A binder for this site on a bacterial glutathione peroxidase faced a mixed chemical problem: valine, leucine, proline and phenylalanine side chains lay among charged and amide groups. Covering nonpolar surface releases water favorably, whereas burying a polar group is costly unless it finds a partner.

Target sequence: MSEEQKNDLPPDHLSVNPRSEHFNAEVLQRGVGIKFKDRVRTDIEEYSISEGWVRVQAGKTVDRKGQPLTIKLTGPVEAWYEDLGDNPPVAKKEG

Starting minibinder, 64 residues: MSLREARVAVRRRRADIRRTRSRMTARMYQYELSNLIEENRSPAVRRILADGRREFERMYRAMQ

Here is the predicted structure of the unmutated complex.
């Protein structure tokens, strides 16, 4: 099967929360690297490249269901799949 | 769910976290275990799932 360019780039919007409409287990299981404001982050739980934000865990605080609370941080986001080796294609806002 | 089903649920997810070595996968499964806890009233089932969630947090932190 042809490997099209869209299979090499993570989606614009992605969440680890199964109750989010932006949840995608197959994408998450490939491994997604994320750079936020020019720093690689490994604590991102949700991002939007086009809107320019991420959500990260807010300390140790949890909600009533025992799930971590998150906060939104605004800034440039880039993402790539971690299963493509060195120098993977990078999803980023085009302007 | 039964006690056996709860143990299987944790065991299968643990294996998948180990296989993928993905922090996002570990976090995803923590959310899934939280959803299962919400859906179950048995204290014994909830304890097994909560212990699993705590284990997945340790795995998450270890992946740096």
């Amino acid at each position: 099967m042809s490997e099209e360019q869209k299979n090499d780039l993570p989606p614009d919007h992605l969440s680890v929360n199964p109750r989010s409409e932006h949840f995608n287990a197959e994408v998450l299981q490939r491994g997604v690297g994320i750079k936020f404001k020019d720093r690689v982050r490994t604590d991102i739980e949700e991002y939007s490249i086009s809107e320019g934000w991420v959500r990260v865990q807010a300390g140790k605080t949890v909600d009533r269901k025992g799930q971590p609370l998150t906060i939104k941080l605004t800034g440039p986001v880039e993402a790539w799949y971690e299963d493509l080796g060195d120098n993977p294609p990078v999803a980023k806002k085009e302007g | 769910m039964s006690l056996r089903e709860a143990r299987v649920a944790v065991r299968r997810r643990r294996a998948d976290i180990r296989r993928t070595r993905s922090r996002m996968t570990a976090r995803m499964y923590q959310y899934e275990l939280s959803n299962l806890i919400e859906e179950n009233r048995s204290p014994a089932v909830r304890r097994i799932l909560a212990d699993g969630r705590r284990e997945f947090e340790r795995m998450y932190r270890a992946m740096q």

Every structure and binding outcome in this ranked series of variants came from prediction, not measurement. Each design was made from, and compared with, the best one so far, called the working design.

## Design 1: D16N and E32M

For D16N with E32M, the predicted outcome was a gain of affinity. On binder helix 2, Glu32 had rested against the target's Pro18, and methionine reached Phe23 as well. On helix 1, Asn16 gave up the hydrogen bond that aspartate had made to target Gln29. The added nonpolar contact plausibly outweighed that loss, though neither swap was tested alone. Both were carried forward.

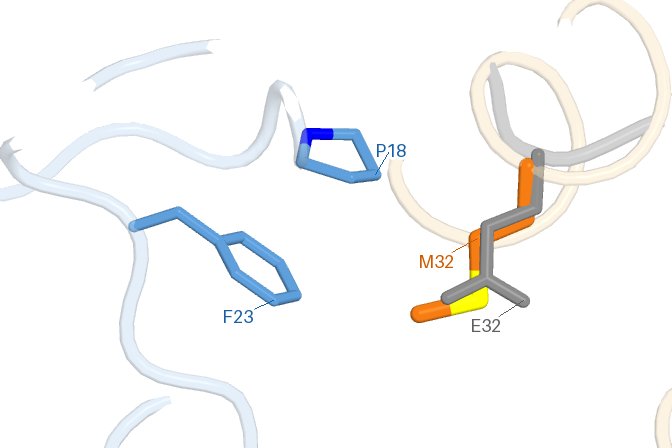
E32M beside target Pro18 and Phe23, with the old side chain gray, the new one orange and target residues blue. In every panel, a dashed line is a polar contact in that particular model; the discussion ignores those that don't recur across predictions.

## Design 2: R23L and R27A

R23L with R27A appeared highly detrimental to predicted binding. On binder helix 2, Arg23 had hydrogen-bonded to target Thr42, while Arg27 had lain against Val16, formed a salt bridge with Glu45 and hydrogen-bonded to Gln57. Neither leucine nor alanine can supply those polar links, which may explain why the variant could not be placed reliably. The pair was dropped.

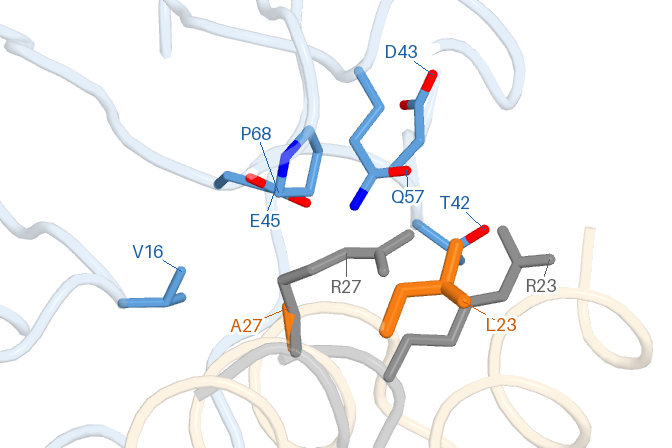
R23L and R27A with target Val16, Thr42, Glu45 and Gln57.

## Design 3: M28D

Under M28D, predicted affinity for the target went down sharply. Met28, on binder helix 2, had nestled against the target's Phe23, Ala25 and Leu28. The aspartate variant had no dependable binding arrangement, probably because a short, charged side chain suited this greasy patch poorly. Methionine stayed.

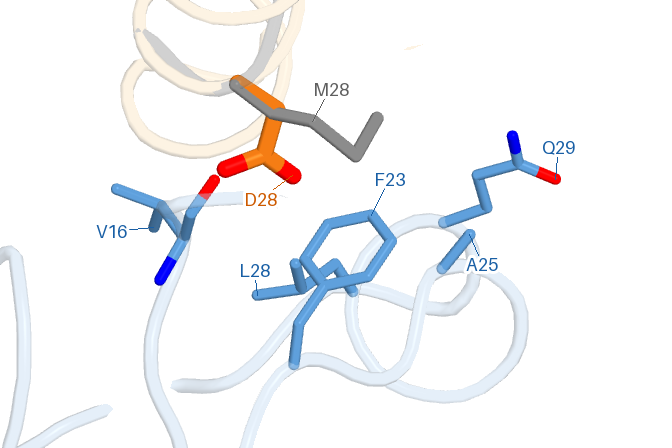
M28D laid onto the earlier design's pose, near target Phe23, Ala25 and Leu28.

## Design 4: Y31H and M32F

For Y31H with M32F, the prediction was a large loss of affinity. Tyr31, on binder helix 2, had spanned target Val16, Asn17, Pro18, Gln67 and Pro68 and hydrogen-bonded to Glu45. The smaller histidine lost both Pro68 and that bond. Phe32 retained methionine's partners, so the contacts pointed toward position 31 without proving it responsible. Neither swap was kept.

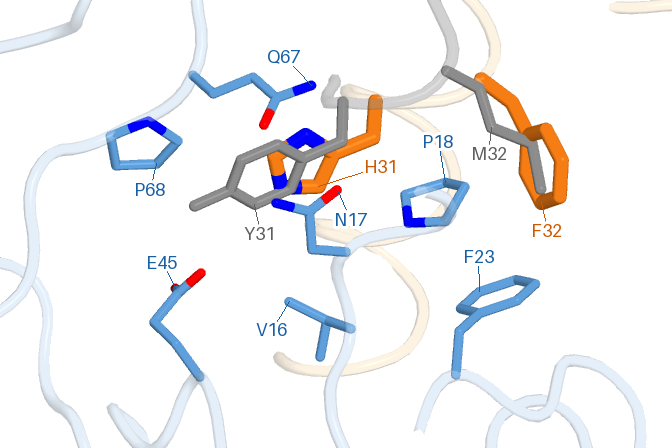
Y31H and M32F among target Pro18, Phe23, Glu45 and Pro68.

## Design 5: R27L and N35D

R27L with N35D looked very harmful to modelled binding. The binder's Leu27 still touched target Val16 and Glu45, but lacked arginine's salt bridge and its hydrogen bond to Gln57. Further along helix 2, Asp35 traded a hydrogen bond with target Arg19 for a salt bridge, and binder Arg53 gained a hydrogen bond to the backbone of target Lys65. Depriving Glu45 of its countercharge may have cost more than these additions returned. The working design stood.

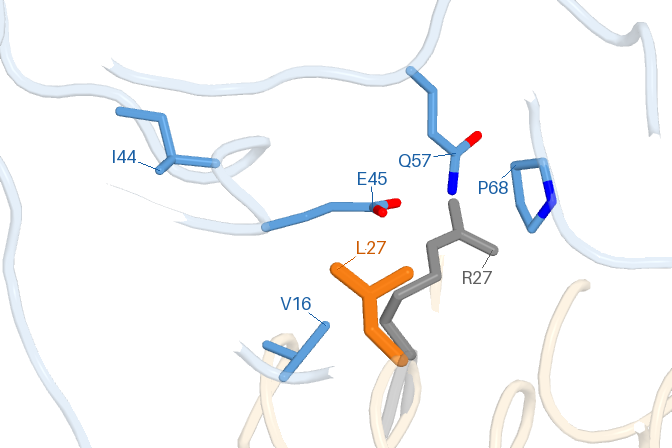
R27L near target Val16, Glu45 and Gln57.

## Design 6: N35D

Under N35D alone, computed affinity went down. The binder's Asn35 had both leaned on and hydrogen-bonded to target Arg19; aspartate offered only a salt bridge, which perhaps did not repay the lost fit. Asparagine stayed. This loss was milder than the previous one, suggesting that R27L had done harm of its own.

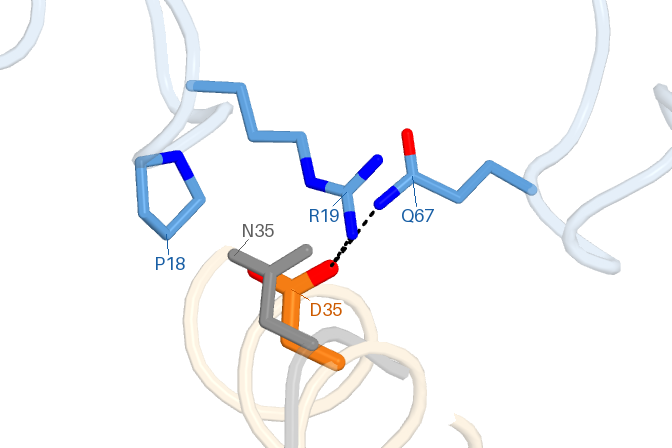
N35D beside target Pro18, Arg19 and Gln67.

## Design 7: N16V and M32F

The predicted result of N16V with M32F was a large loss of affinity. The binder's Val16 settled against target Gln29, which asparagine had only grazed, but Phe32 made no lasting contact where methionine had covered Pro18 and Phe23. A rigid ring may fit there less readily, although it had reached both residues in design 4, so the cause remained uncertain. Both swaps were discarded.

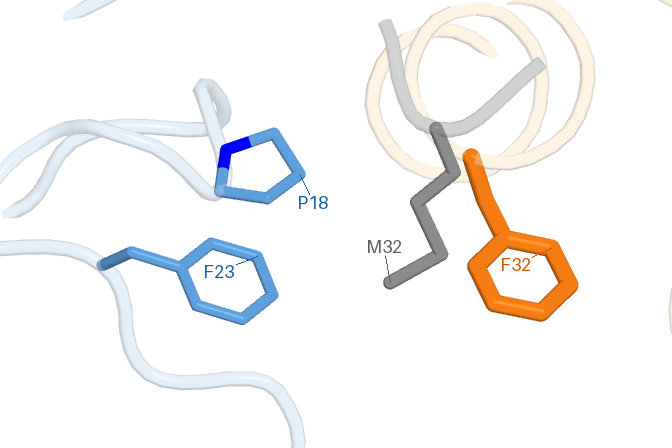
M32F with target Pro18 and Phe23.

## Design 8: N35Q and Q64E

N35Q with Q64E appeared detrimental to predicted binding. One methylene longer than asparagine, the binder's Gln35 lost the hydrogen bond to target Arg19 and merely brushed it and Pro18. At the binder's tail, Glu64 lost a faint contact with target Thr42. Poorer geometry at position 35 seemed the likelier cause, and neither swap was retained.

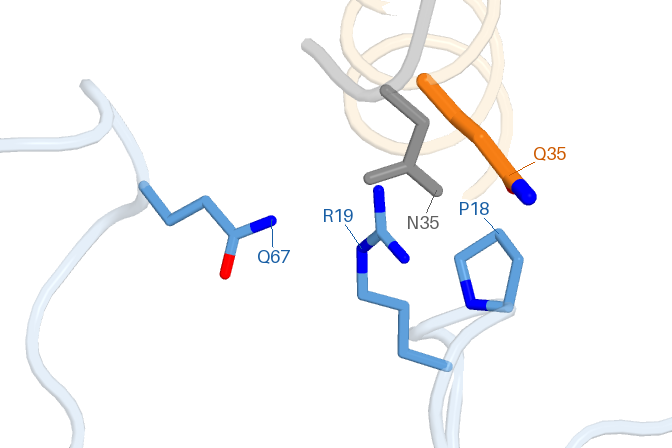
N35Q near target Pro18, Arg19 and Gln67.

## Design 9: M24I

Under M24I, modelled affinity fell. Met24, on binder helix 2, had reached target Val16, Leu28 and Ile34. Isoleucine, also nonpolar but shorter and branched, missed Ile34, and new packing between binder Tyr31 and target Glu45 apparently did not compensate. Reach seemed to matter here, and methionine stayed.

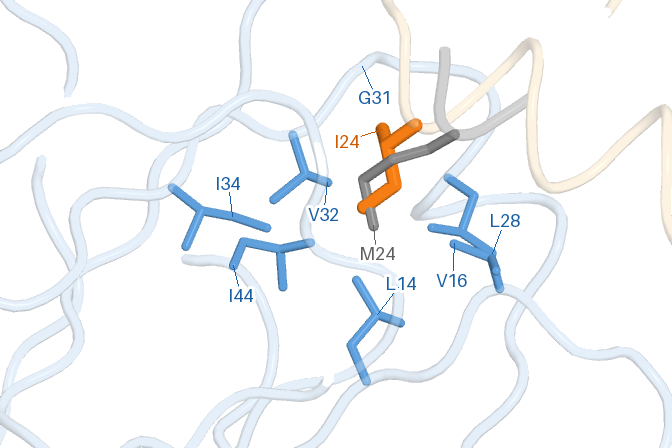
M24I among target Val16, Leu28 and Ile34.

## Design 10: M32R and R61M

For M32R with R61M, the predicted outcome was essentially no change in affinity. The binder's Arg32 kept target Pro18 but lost Phe23, while Met61 on helix 3 removed a positive charge near target Lys60 and skimmed Gln57. Elsewhere, binder Met28 exchanged Ala25 and Leu28 for Val16, and Tyr31 lost Pro68. Binder Ser34 gained a hydrogen bond to Gln67, and Glu39 a salt bridge with Arg19. Gains and losses may have cancelled, and the working design was unchanged.

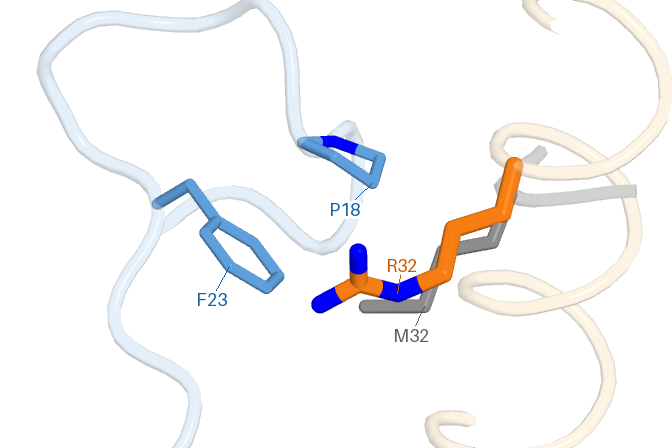
M32R beside target Pro18 and Phe23.

## Design 11: M28V

M28V appeared severely damaging to computed binding. Where the binder's Met28 had bridged target Phe23, Ala25 and Leu28, valine yielded no trustworthy model of the complex and was set aside. Taken with M28D, this suggested that the position needed length, and that nonpolar character alone was insufficient.

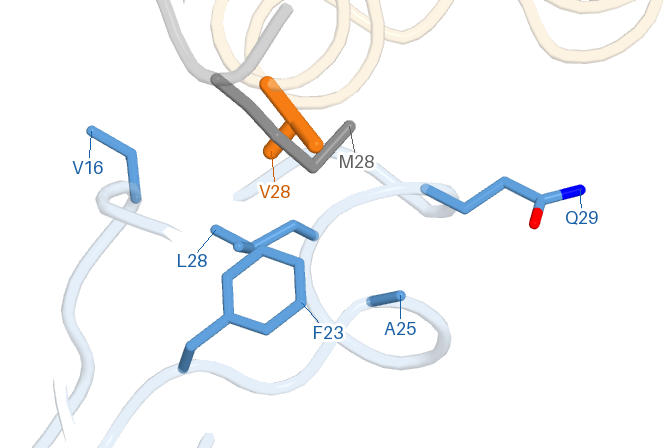
M28V near target Phe23, Ala25 and Leu28.

## Design 12: Y31W

Under Y31W, predicted affinity dropped steeply. The binder's Tyr31 had fitted between the target loops carrying Pro18 and Pro68 while bonding to Glu45. Tryptophan is bulkier and lacks the hydroxyl; either could have mattered, but no reliable complex emerged to distinguish them. Tyrosine stayed.

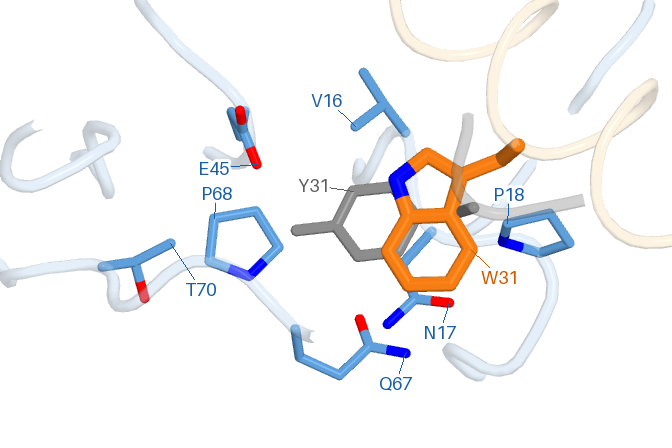
Y31W among target Pro18, Glu45, Gln67 and Pro68.

## Design 13: R13Y and N16D

For R13Y with N16D, the prediction was a gain of affinity. Returning binder position 16 to aspartate restored the hydrogen bond to target Gln29, whose amide can donate to a carboxylate. Position 13, also on helix 1, made no persistent target contact before or after, so the contacts could not explain any contribution from it. Both swaps entered the working design.

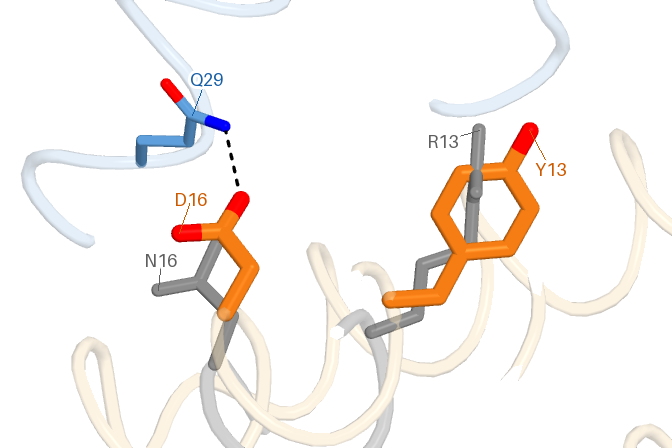
N16D and R13Y with target Gln29.

## Design 14: E38D and E39P

E38D with E39P looked unfavorable for modelled binding. Both glutamates on binder helix 2 had formed salt bridges with target Arg19, and Glu38 had also lain against Lys65. Neither replacement held a contact. Aspartate was probably too short, while proline has no charge and can disrupt a helix. The glutamates stayed.

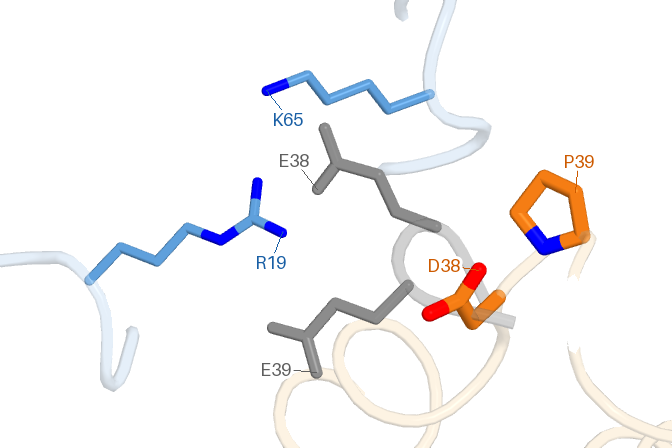
E38D and E39P near target Arg19 and Lys65.

## Design 15: T25V

Under T25V, predicted affinity went up. Thr25, on binder helix 2, had scarcely met target Leu28 and Gln29, whereas valine sat against both. Replacing a hydroxyl with a methyl preserved the shape and probably made a better neighbor for leucine and the carbon chain of glutamine. The swap was carried forward.

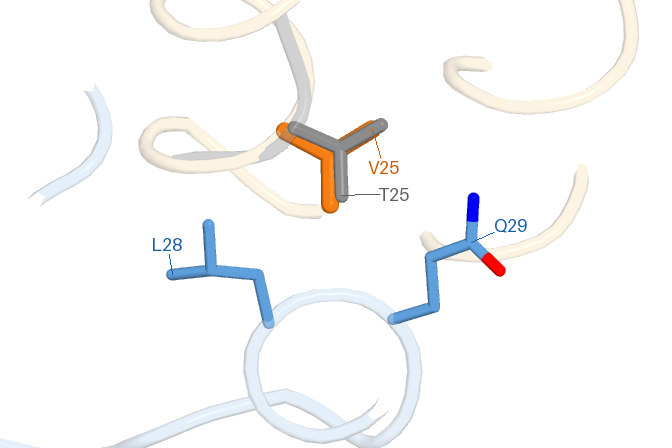
T25V beside target Leu28 and Gln29.

## Design 16: T20G and M28F

For T20G with M28F, the computed outcome was a large loss of affinity. On binder helix 1, Gly20 gave up most of threonine's contact with target Gln29. Phe28 added target Val16 and Pro18 to methionine's partners, and binder Arg21 reached Arg30 and Asp83. However, binder Asp16 and Tyr29 lost their hydrogen bonds to Gln29, and Met32 lost Phe23. The ring may have shifted the interface, or glycine may have loosened the helix. Neither swap was kept.

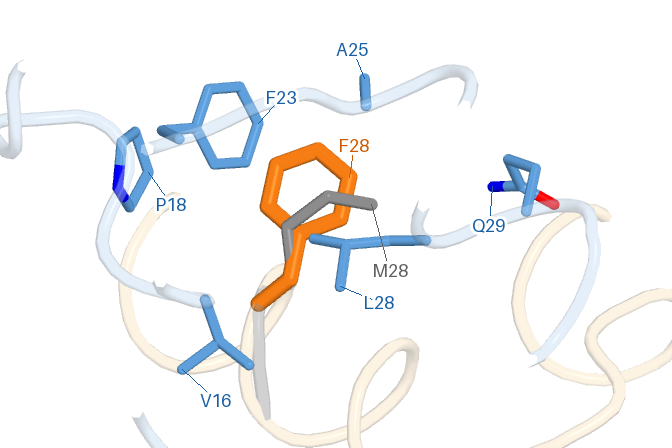
M28F among target Val16, Pro18, Phe23, Ala25 and Leu28.

## What the target wanted

Design 15 was the best overall, with predicted binding far better than the start, from which it differed by R13Y, T25V and E32M.

Final sequence: MSLREARVAVRRYRADIRRTRSRMVARMYQYMLSNLIEENRSPAVRRILADGRREFERMYRAMQ

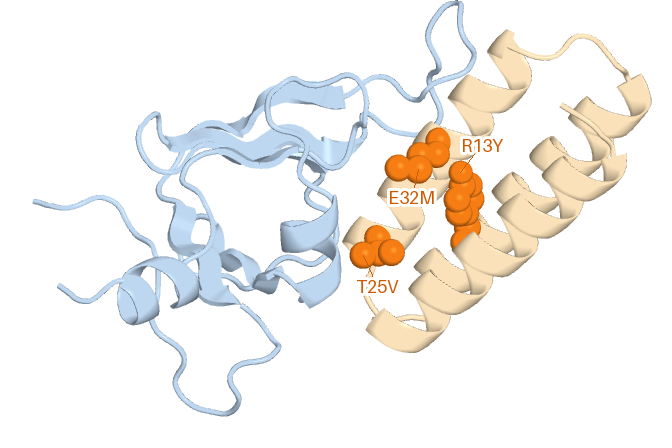
The final complex, with the target pale blue, the binder pale orange and side chains that differ from the start as orange spheres.

The predictions favored an interface carried by binder helix 2, with long, flexible nonpolar side chains at its center: Met24 against target Val16, Leu28 and Ile34, Met28 against Phe23, Ala25 and Leu28, and probably Met32 against Pro18 and Phe23. The binder's small, nonpolar Val25 extended this patch.

Around it, they favored polar groups of matching reach. Binder Arg27 and Tyr31 paired with target Glu45, Arg23 with Thr42, Asn35 and Glu38 with Arg19, and Asp16 and Tyr29 with Gln29, although several of these roles rested on paired swaps or contacts alone.

The predictions argued against shortening the binder's Met24 or Met28, enlarging Tyr31, or replacing Asn35 with aspartate. Less directly, they disfavored removing Arg27's charge, placing phenylalanine at 28 or 32, and putting glycine or proline in the contacting helices.